The surface covered by this binder was a face of β-strands on a bacterial MoaF-like domain-containing protein, together with the adjoining loops. Valine, leucine, isoleucine and threonine side chains lay among polar and charged ones on the strands, and one loop was rich in glycine. The binder was a helical minibinder of 69 residues that met this surface with its second and third helices and the loop between them.

Target sequence: MATKATSPLDAGQVMEINFQPFTPRITVHSEHELTVEIVSGDNVGFSDTVEYEAVKIRDNLVLLSWQEHIGSTIVHVLDFYSMEANTVVTPAKGGVMRLKGRIENH

Starting binder sequence: NPLLDQLDGPEDAPPRIVGEFVVDLIEQGIPAPAVEQAAEIHVRALRRQGVTPRQLRRLRRVVRRLLAQ

Modelled complex:
């Protein structure tokens, strides 16, 4: 029987998003779990394994979101044709960060 | 963007930043349904983090108006 993913992201998929001050690596484990790890730049070594939501908006666009244990909520709008990410981080305390980055396959 | 001025209160800084994100996505040509979904995720996050329902209704109104432009 053919396996069909219910998430637009596949288990085993790894991507990095270069925001320039720092680069998270995202490793997808299943249709509902991923690990984010900062591999370069500010806060190298930060890592969290989280439950995520992903929605395919159209062939090239994925809306990817999760909440980190430190309380941050992360929303990525990922464009896999242009390889651009538009991201907002809403931390547990006030303030909101807007980030734009390049998606890198690794 | 003058619609963002509706989020000028001292407690509206986090909602206003979400509004700015919405403006940026619209200017980049991201389809309205995707913009709305991204905004709504942040509305839920802000609610969990203590932003009041009144502030969130104001943010939702601003987002709706931005998408109608």
């Amino acid at each position: 029987m053919a396996t069909k993913a219910t998430s637009p992201l596949d288990a085993g998929q790894v991507m990095e998003i270069n925001f320039q001050p720092f680069t998270p690596r995202i490793t997808v484990h299943s249709e509902h779990e991923l690990t984010v790890e900062i591999v370069s730049g500010d806060n190298v070594g930060f890592s969290d394994t989280v439950e995520y939501e992903a929605v395919k908006i159209r062939d090239n666009l994925v809306l990817l979101s999760w909440q980190e244990h430190i309380g941050s909520t992360i929303v990525h709008v990922l464009d896999f044709y242009s390889m651009e990410a538009n991201t907002v981080v809403t931390p547990a305390k006030g303030g909101v960060m807007r980030l734009k980055g390049r998606i890198e396959n690794h | 963007n003058p619609l963002l001025d509706q989020l000028d209160g001292p407690e509206d800084a986090p909602p206003r930043i979400v509004g700015e994100f919405v403006v940026d996505l619209i200017e980049q040509g991201i389809p309205a349904p995707a913009v709305e979904q991204a905004a709504e995720i942040h509305v839920r996050a802000l609610r969990r983090q203590g932003v009041t329902p009144r502030q969130l209704r104001r943010l939702r109104r601003v987002v709706r108006r931005l998408l109608a432009q």

All structures and effects on binding described here came from computational prediction, not from laboratory measurement. Each round compared one mutation with the reference, meaning the best design up to that point, which was initially the starting binder.

In round 1, R to Y at position 48 was evaluated for its effect on binding, and the prediction was neutral. On helix 3 of the binder, R48 had only grazed target Q67, and the tyrosine made similarly marginal contact with target A92. Binder Q37 gained a contact with target L63. One weakly engaged side chain appeared to have replaced another, and the mutation was not kept.

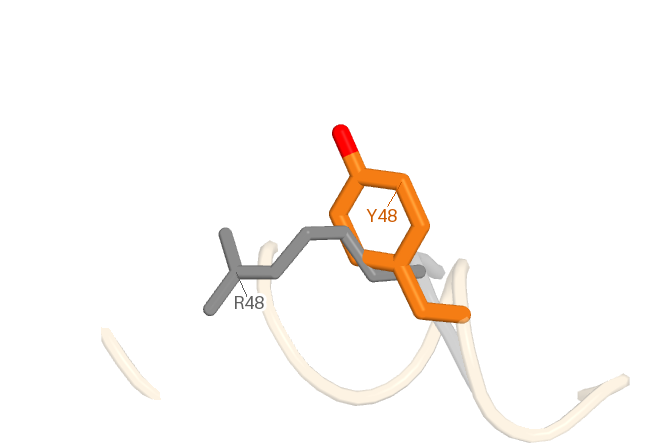
R to Y at position 48, with the old binder laid onto the new pose, the old side chain in gray and the new in orange; target residues, blue in close-ups, were too distant to be drawn here. Here and below, any dashes link polar atoms that lie close in one sampled model; the discussion ignores those that don't recur across predictions.

The takeaway from round 2, F to K at position 21, was that predicted binding deteriorated. F21, on binder helix 2, had rested against N86 and V88 on a target strand, whereas the lysine variant could not be placed reliably. Exchanging an aromatic ring for a charge probably removed useful nonpolar packing, although no new contacts could be examined. F21 was retained.

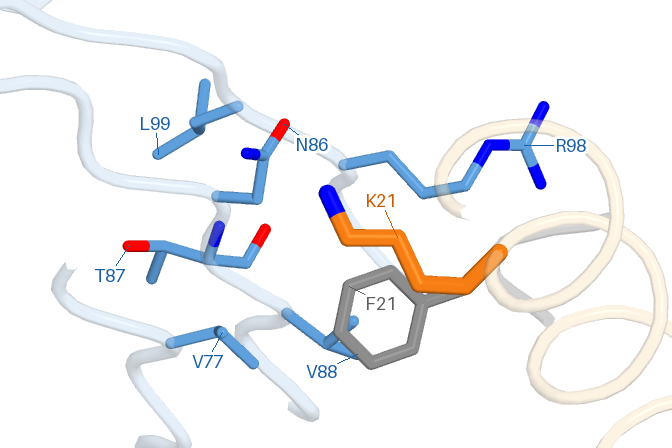
F to K at position 21, with target V77, N86, T87, V88, R98 and L99.

In round 3, modelled binding after R to H at position 48 moved neither up nor down relative to the reference. The histidine gave up the arginine's slight contact with target Q67 and found no lasting partner. As with tyrosine, this suggested that the position contributed little in the starting binder, which remained the reference.

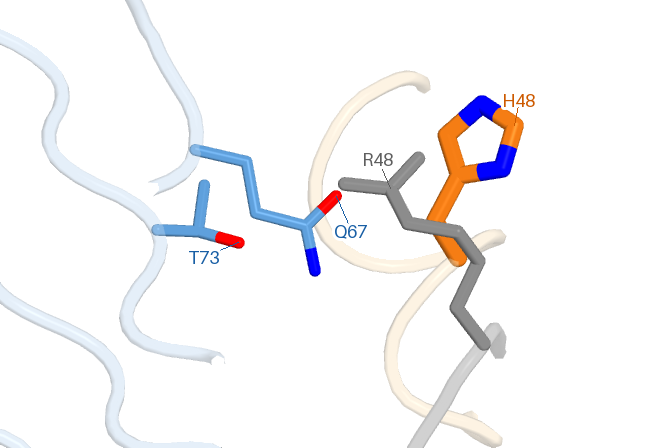
R to H at position 48, with target Q67 and T73.

When Q to S at position 28 was introduced in round 4, predicted binding held steady. Q28, on binder helix 2, had formed a hydrogen bond with target N86, which the shorter serine scarcely reached. Either that bond mattered little or new contacts, from binder F21 to target T87 and binder Q37 to target L63, made up for it. The serine was not adopted.

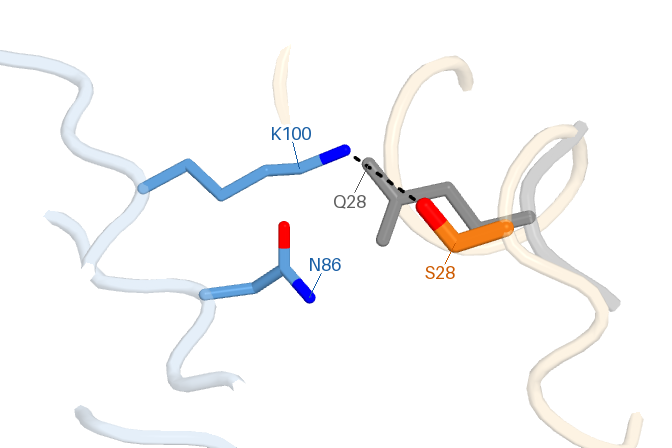
Q to S at position 28, with target N86 and K100.

In round 5, Q to I at position 49 was predicted to leave binding unchanged. Q49, on binder helix 3, had donated a hydrogen bond to the backbone of target G71 and lain against target A92. Isoleucine, whose side chain cannot form hydrogen bonds, leaned on target T90 instead. The exchange seemed roughly even in this background, and Q49 stayed.

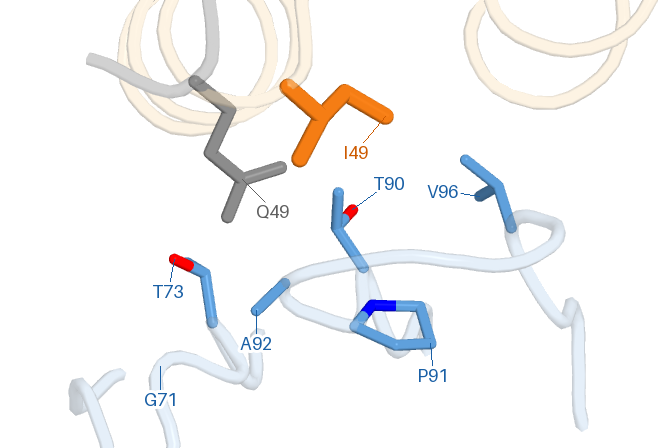
Q to I at position 49, with target G71, T73, T90, P91, A92 and V96.

Round 6 assessed L to V at position 25, and the computed verdict was neutral. This helix 2 side chain shifted its contact from target N86 to target V77, which binder F21 now touched as well. The binder loop gained contacts with target I57 and R58, while binder I41 lost target L63. A smaller aliphatic residue was apparently tolerated, but the reference kept leucine.

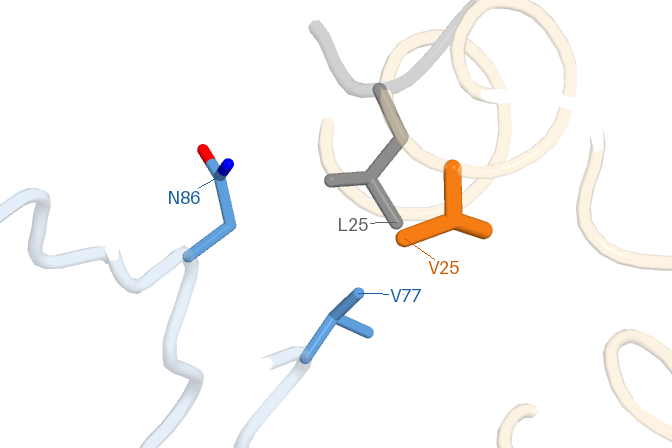
L to V at position 25, with target V77 and N86.

For Q to K at position 28, in round 7, the upshot was that predicted binding improved. The lysine lay against target N86 without the former hydrogen bond and came near the like charge of target K100, so its own contacts did not explain the gain. Elsewhere, the backbone of binder G29 formed a hydrogen bond with target R58, and binder P31 and Q37 met target I57 and L63, respectively, while binder I41 left L63. The binder may have settled more favorably, although similar shifts had accompanied neutral mutations. This variant became the reference.

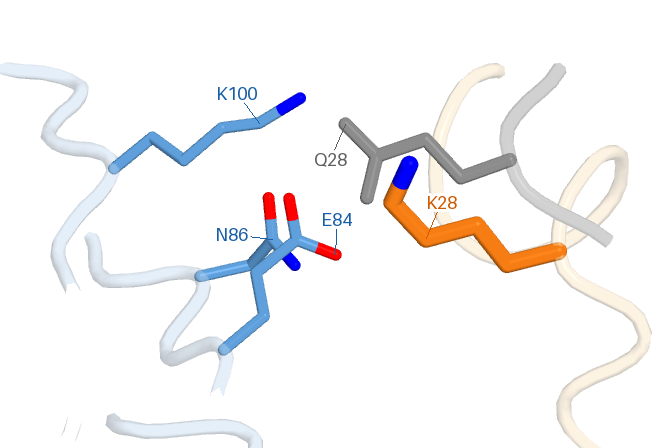
Q to K at position 28, with target E84, N86 and K100.

In round 8, G to S at position 29 moved computed binding in neither direction. Both residues, in the loop between the binder's two contacting helices, formed a hydrogen bond with target R58 through their backbone. Such a bond needs no particular side chain, which plausibly accounted for the tolerance. G29 was retained.

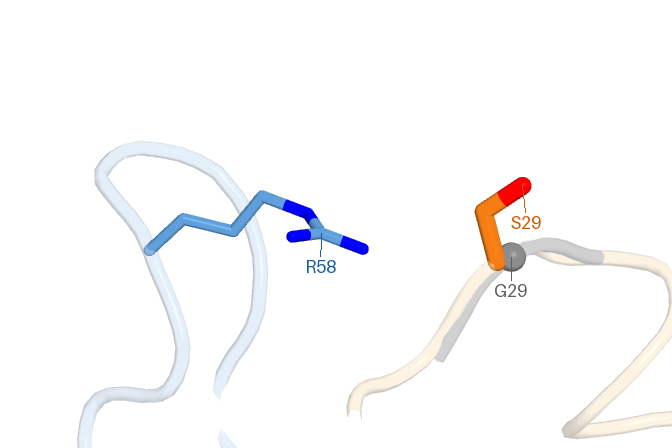
G to S at position 29, with target R58.

When Q to F at position 37 was placed in the reference in round 9, predicted binding declined. On binder helix 3, the phenylalanine touched target L63 just as the glutamine had, and binder P14 gained contacts with target G95 and V96. These contacts gave no clear reason for the decline. The rigid ring may have fitted less well than a flexible polar chain, and it was not kept.

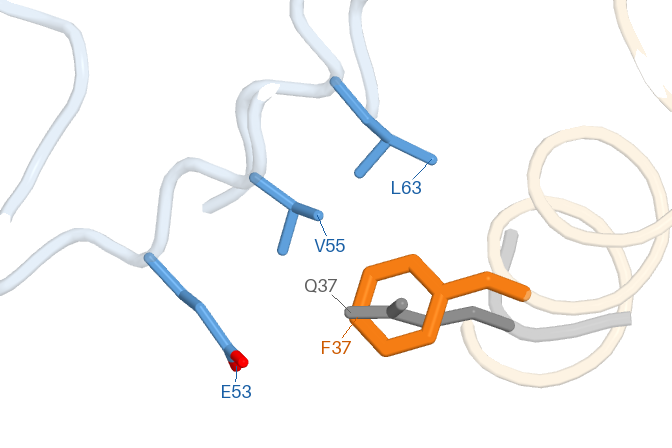
Q to F at position 37, with target E53, V55 and L63.

In round 10, F to E at position 21 was predicted to yield a far poorer binder than the reference. The ring that had covered target N86 and V88 was gone, and no dependable bound arrangement emerged for the glutamate variant. Because charges of both signs had now fared worse here, loss of hydrophobic packing was a likelier shared cause than repulsion from any one target residue. F21 stayed.

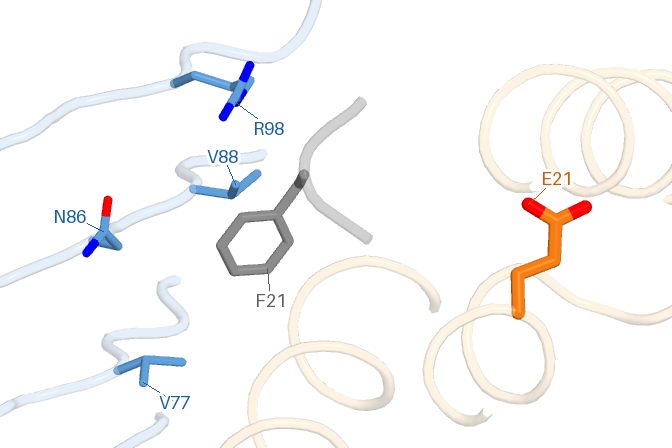
F to E at position 21, with the variant laid onto the earlier design's pose and target V77, N86, V88 and R98 drawn.

Round 11 evaluated L to E at position 25, and the prediction was unfavorable. Like the leucine, the glutamate reached target V77, but a carboxylate beside valine probably sheds water without gaining a polar partner. Binder F21 traded target N86 for V77, and binder H42 lost its hydrogen bond to the backbone of target V88. The reference was unchanged.

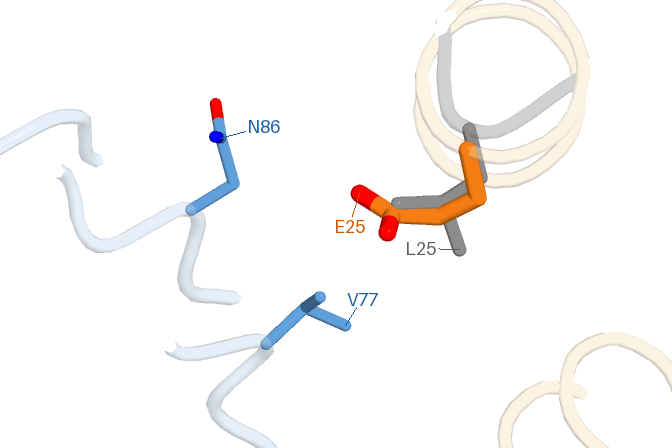
L to E at position 25, with target V77 and N86.

The result for Q to R at position 49, in round 12, was that modelled binding held steady. In the current reference, Q49 lay against target T90, K93 and G94 and formed hydrogen bonds with the target backbone at P91 and G95. The arginine bonded to that backbone at P91 and G94 and rested along A92 and K93. Either long hydrogen bond donor seemed able to serve this loop, and glutamine was retained.

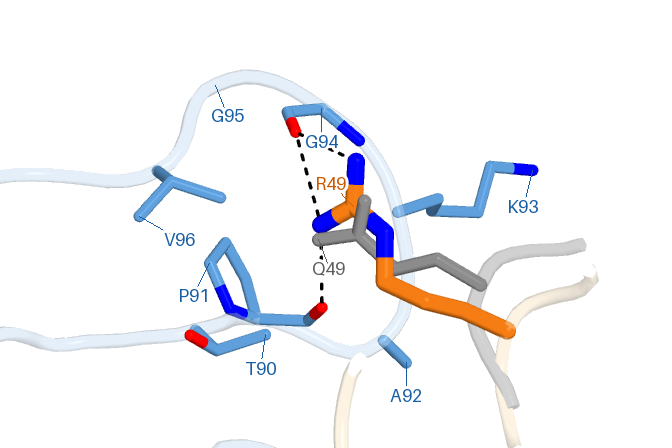
Q to R at position 49, with target residues T90 through V96.

In round 13, predicted binding after L to G at position 25 moved downward. Glycine had no side chain to cover target V77, and contacts from binder I30 to target L61 and binder Q49 to target K93 also lapsed, though binder P31 gained target R58. Glycine may additionally have loosened helix 2. Together with the valine and glutamate results, this pointed to a preference for an aliphatic side chain, and L25 was kept.

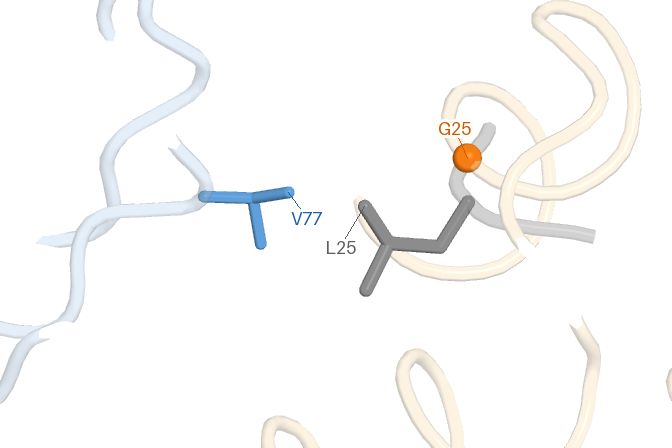
L to G at position 25, with target V77.

With R to S at position 48 introduced in round 14, computed binding declined. In this reference, R48 formed hydrogen bonds with target Q67 and T73, whereas serine made no persistent contact. Binder H42 also lost its bond to the backbone of target V88. The neutral tyrosine and histidine mutations had been made when R48 was hardly engaged, so the arginine's value may have depended on how the binder sat. It was retained.

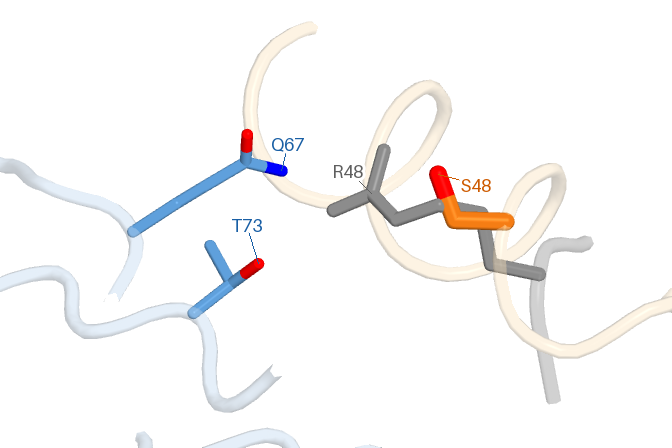
R to S at position 48, with target Q67 and T73.

In round 15, Q to S at position 49 was predicted to make the design a poorer binder. Serine touched only target A92 and was presumably too short to reproduce the glutamine's bonds to the target backbone at P91 and G95. Binder K28 lost its contact with target N86 and binder H42 its bond to target V88, although binder A38 gained target L63. The mutation was set aside.

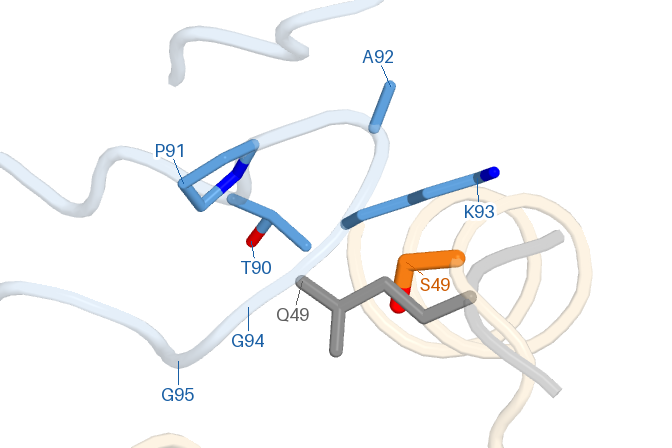
Q to S at position 49, with target residues T90 through G95.

Round 16 evaluated Q to I at position 49 in the reference carrying K28, and the predicted effect was unfavorable. Isoleucine lay against target T90 and A92 but could not bond to the loop backbone. Binder H42 lost its hydrogen bonds to target V88 and T90, and added packing against target L63 and Q67 did not appear to compensate. The same mutation had been neutral in round 5, perhaps because the glutamine was then less involved with this loop. Q49 remained.

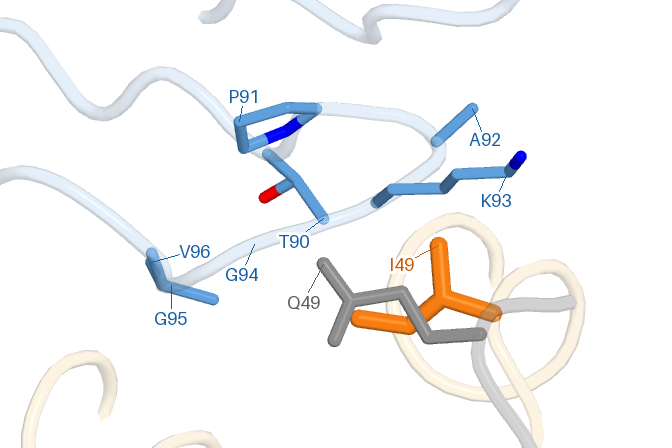
Q to I at position 49, with target residues T90 through V96.

The takeaway from round 17, P to N at position 14, was that predicted binding improved greatly. The proline, early in binder helix 2, had only skimmed target G95 and V96. Asparagine settled against both and formed hydrogen bonds with the backbone of target G94 and V96. Its amide probably suited the accessible backbone of this glycine-rich loop, to which proline could donate no hydrogen bond. Binder Q49 moved one backbone bond from target G95 to G94 and ceased packing against K93 and G94. The variant became the reference.

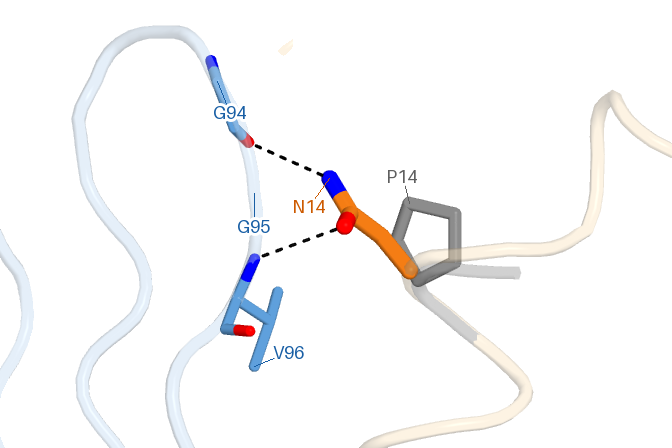
P to N at position 14, with target G94, G95 and V96.

In round 18, modelled binding after H to A at position 42 moved sharply upward. H42, on binder helix 3, had contacted target V75, V88 and V89 and formed hydrogen bonds with target T90 and the V88 backbone. Alanine only brushed V75 and V88. However, binder F21 now reached target V75 and T87, binder D24 met target K100, and binder K28 no longer lay near that like charge. Removing a bulky polar ring may have let the helices sit better on the valine-rich strands, outweighing the lost hydrogen bonds. The mutation was carried forward.

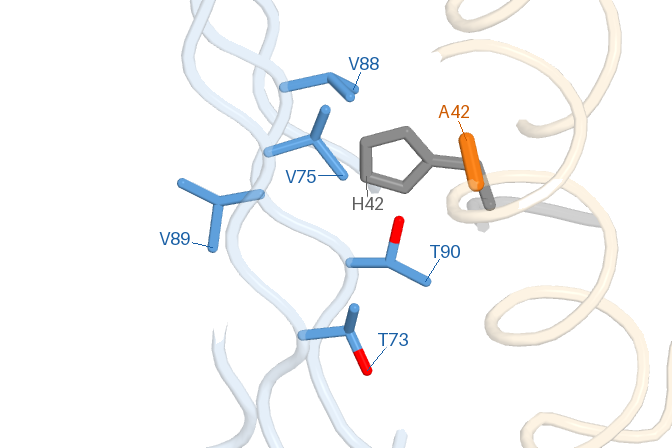
H to A at position 42, with target T73, V75, V88, V89 and T90.

The best design overall combined P to N at position 14, Q to K at position 28 and H to A at position 42. It was predicted to bind far better than the starting binder, and its interface was modelled with confidence.

Final binder sequence: NPLLDQLDGPEDANPRIVGEFVVDLIEKGIPAPAVEQAAEIAVRALRRQGVTPRQLRRLRRVVRRLLAQ

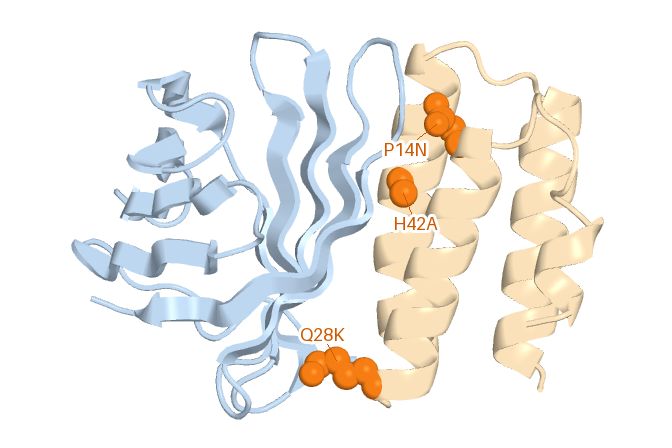
The whole final complex, with the target in pale blue, the binder in pale orange and the side chains that differ from the start as orange spheres.

Taken together, the predictions favored nonpolar coverage of the target's strands. This meant an aromatic ring at binder position 21 over target V75 and V88, an aliphatic residue at 25 against target V77, and a small side chain such as alanine at 42. Binder I17, I30, I41 and A45 extended the coverage but were never varied. Along the target loop from P91 to V96, the predictions favored side chains able to bond to the backbone, namely asparagine at binder position 14 and glutamine or arginine at 49.

Charged residues completed the final modelled interface. Binder K28 formed a salt bridge with target E84, binder E20 and D24 paired with target R98, D24 also with target K100, and binder R48 formed a hydrogen bond with target T73. The predictions disfavored either charge at binder position 21, glutamate or glycine at 25, and phenylalanine at 37. Once K28 was present, they also disfavored serine at 48 and a short or purely nonpolar side chain at 49.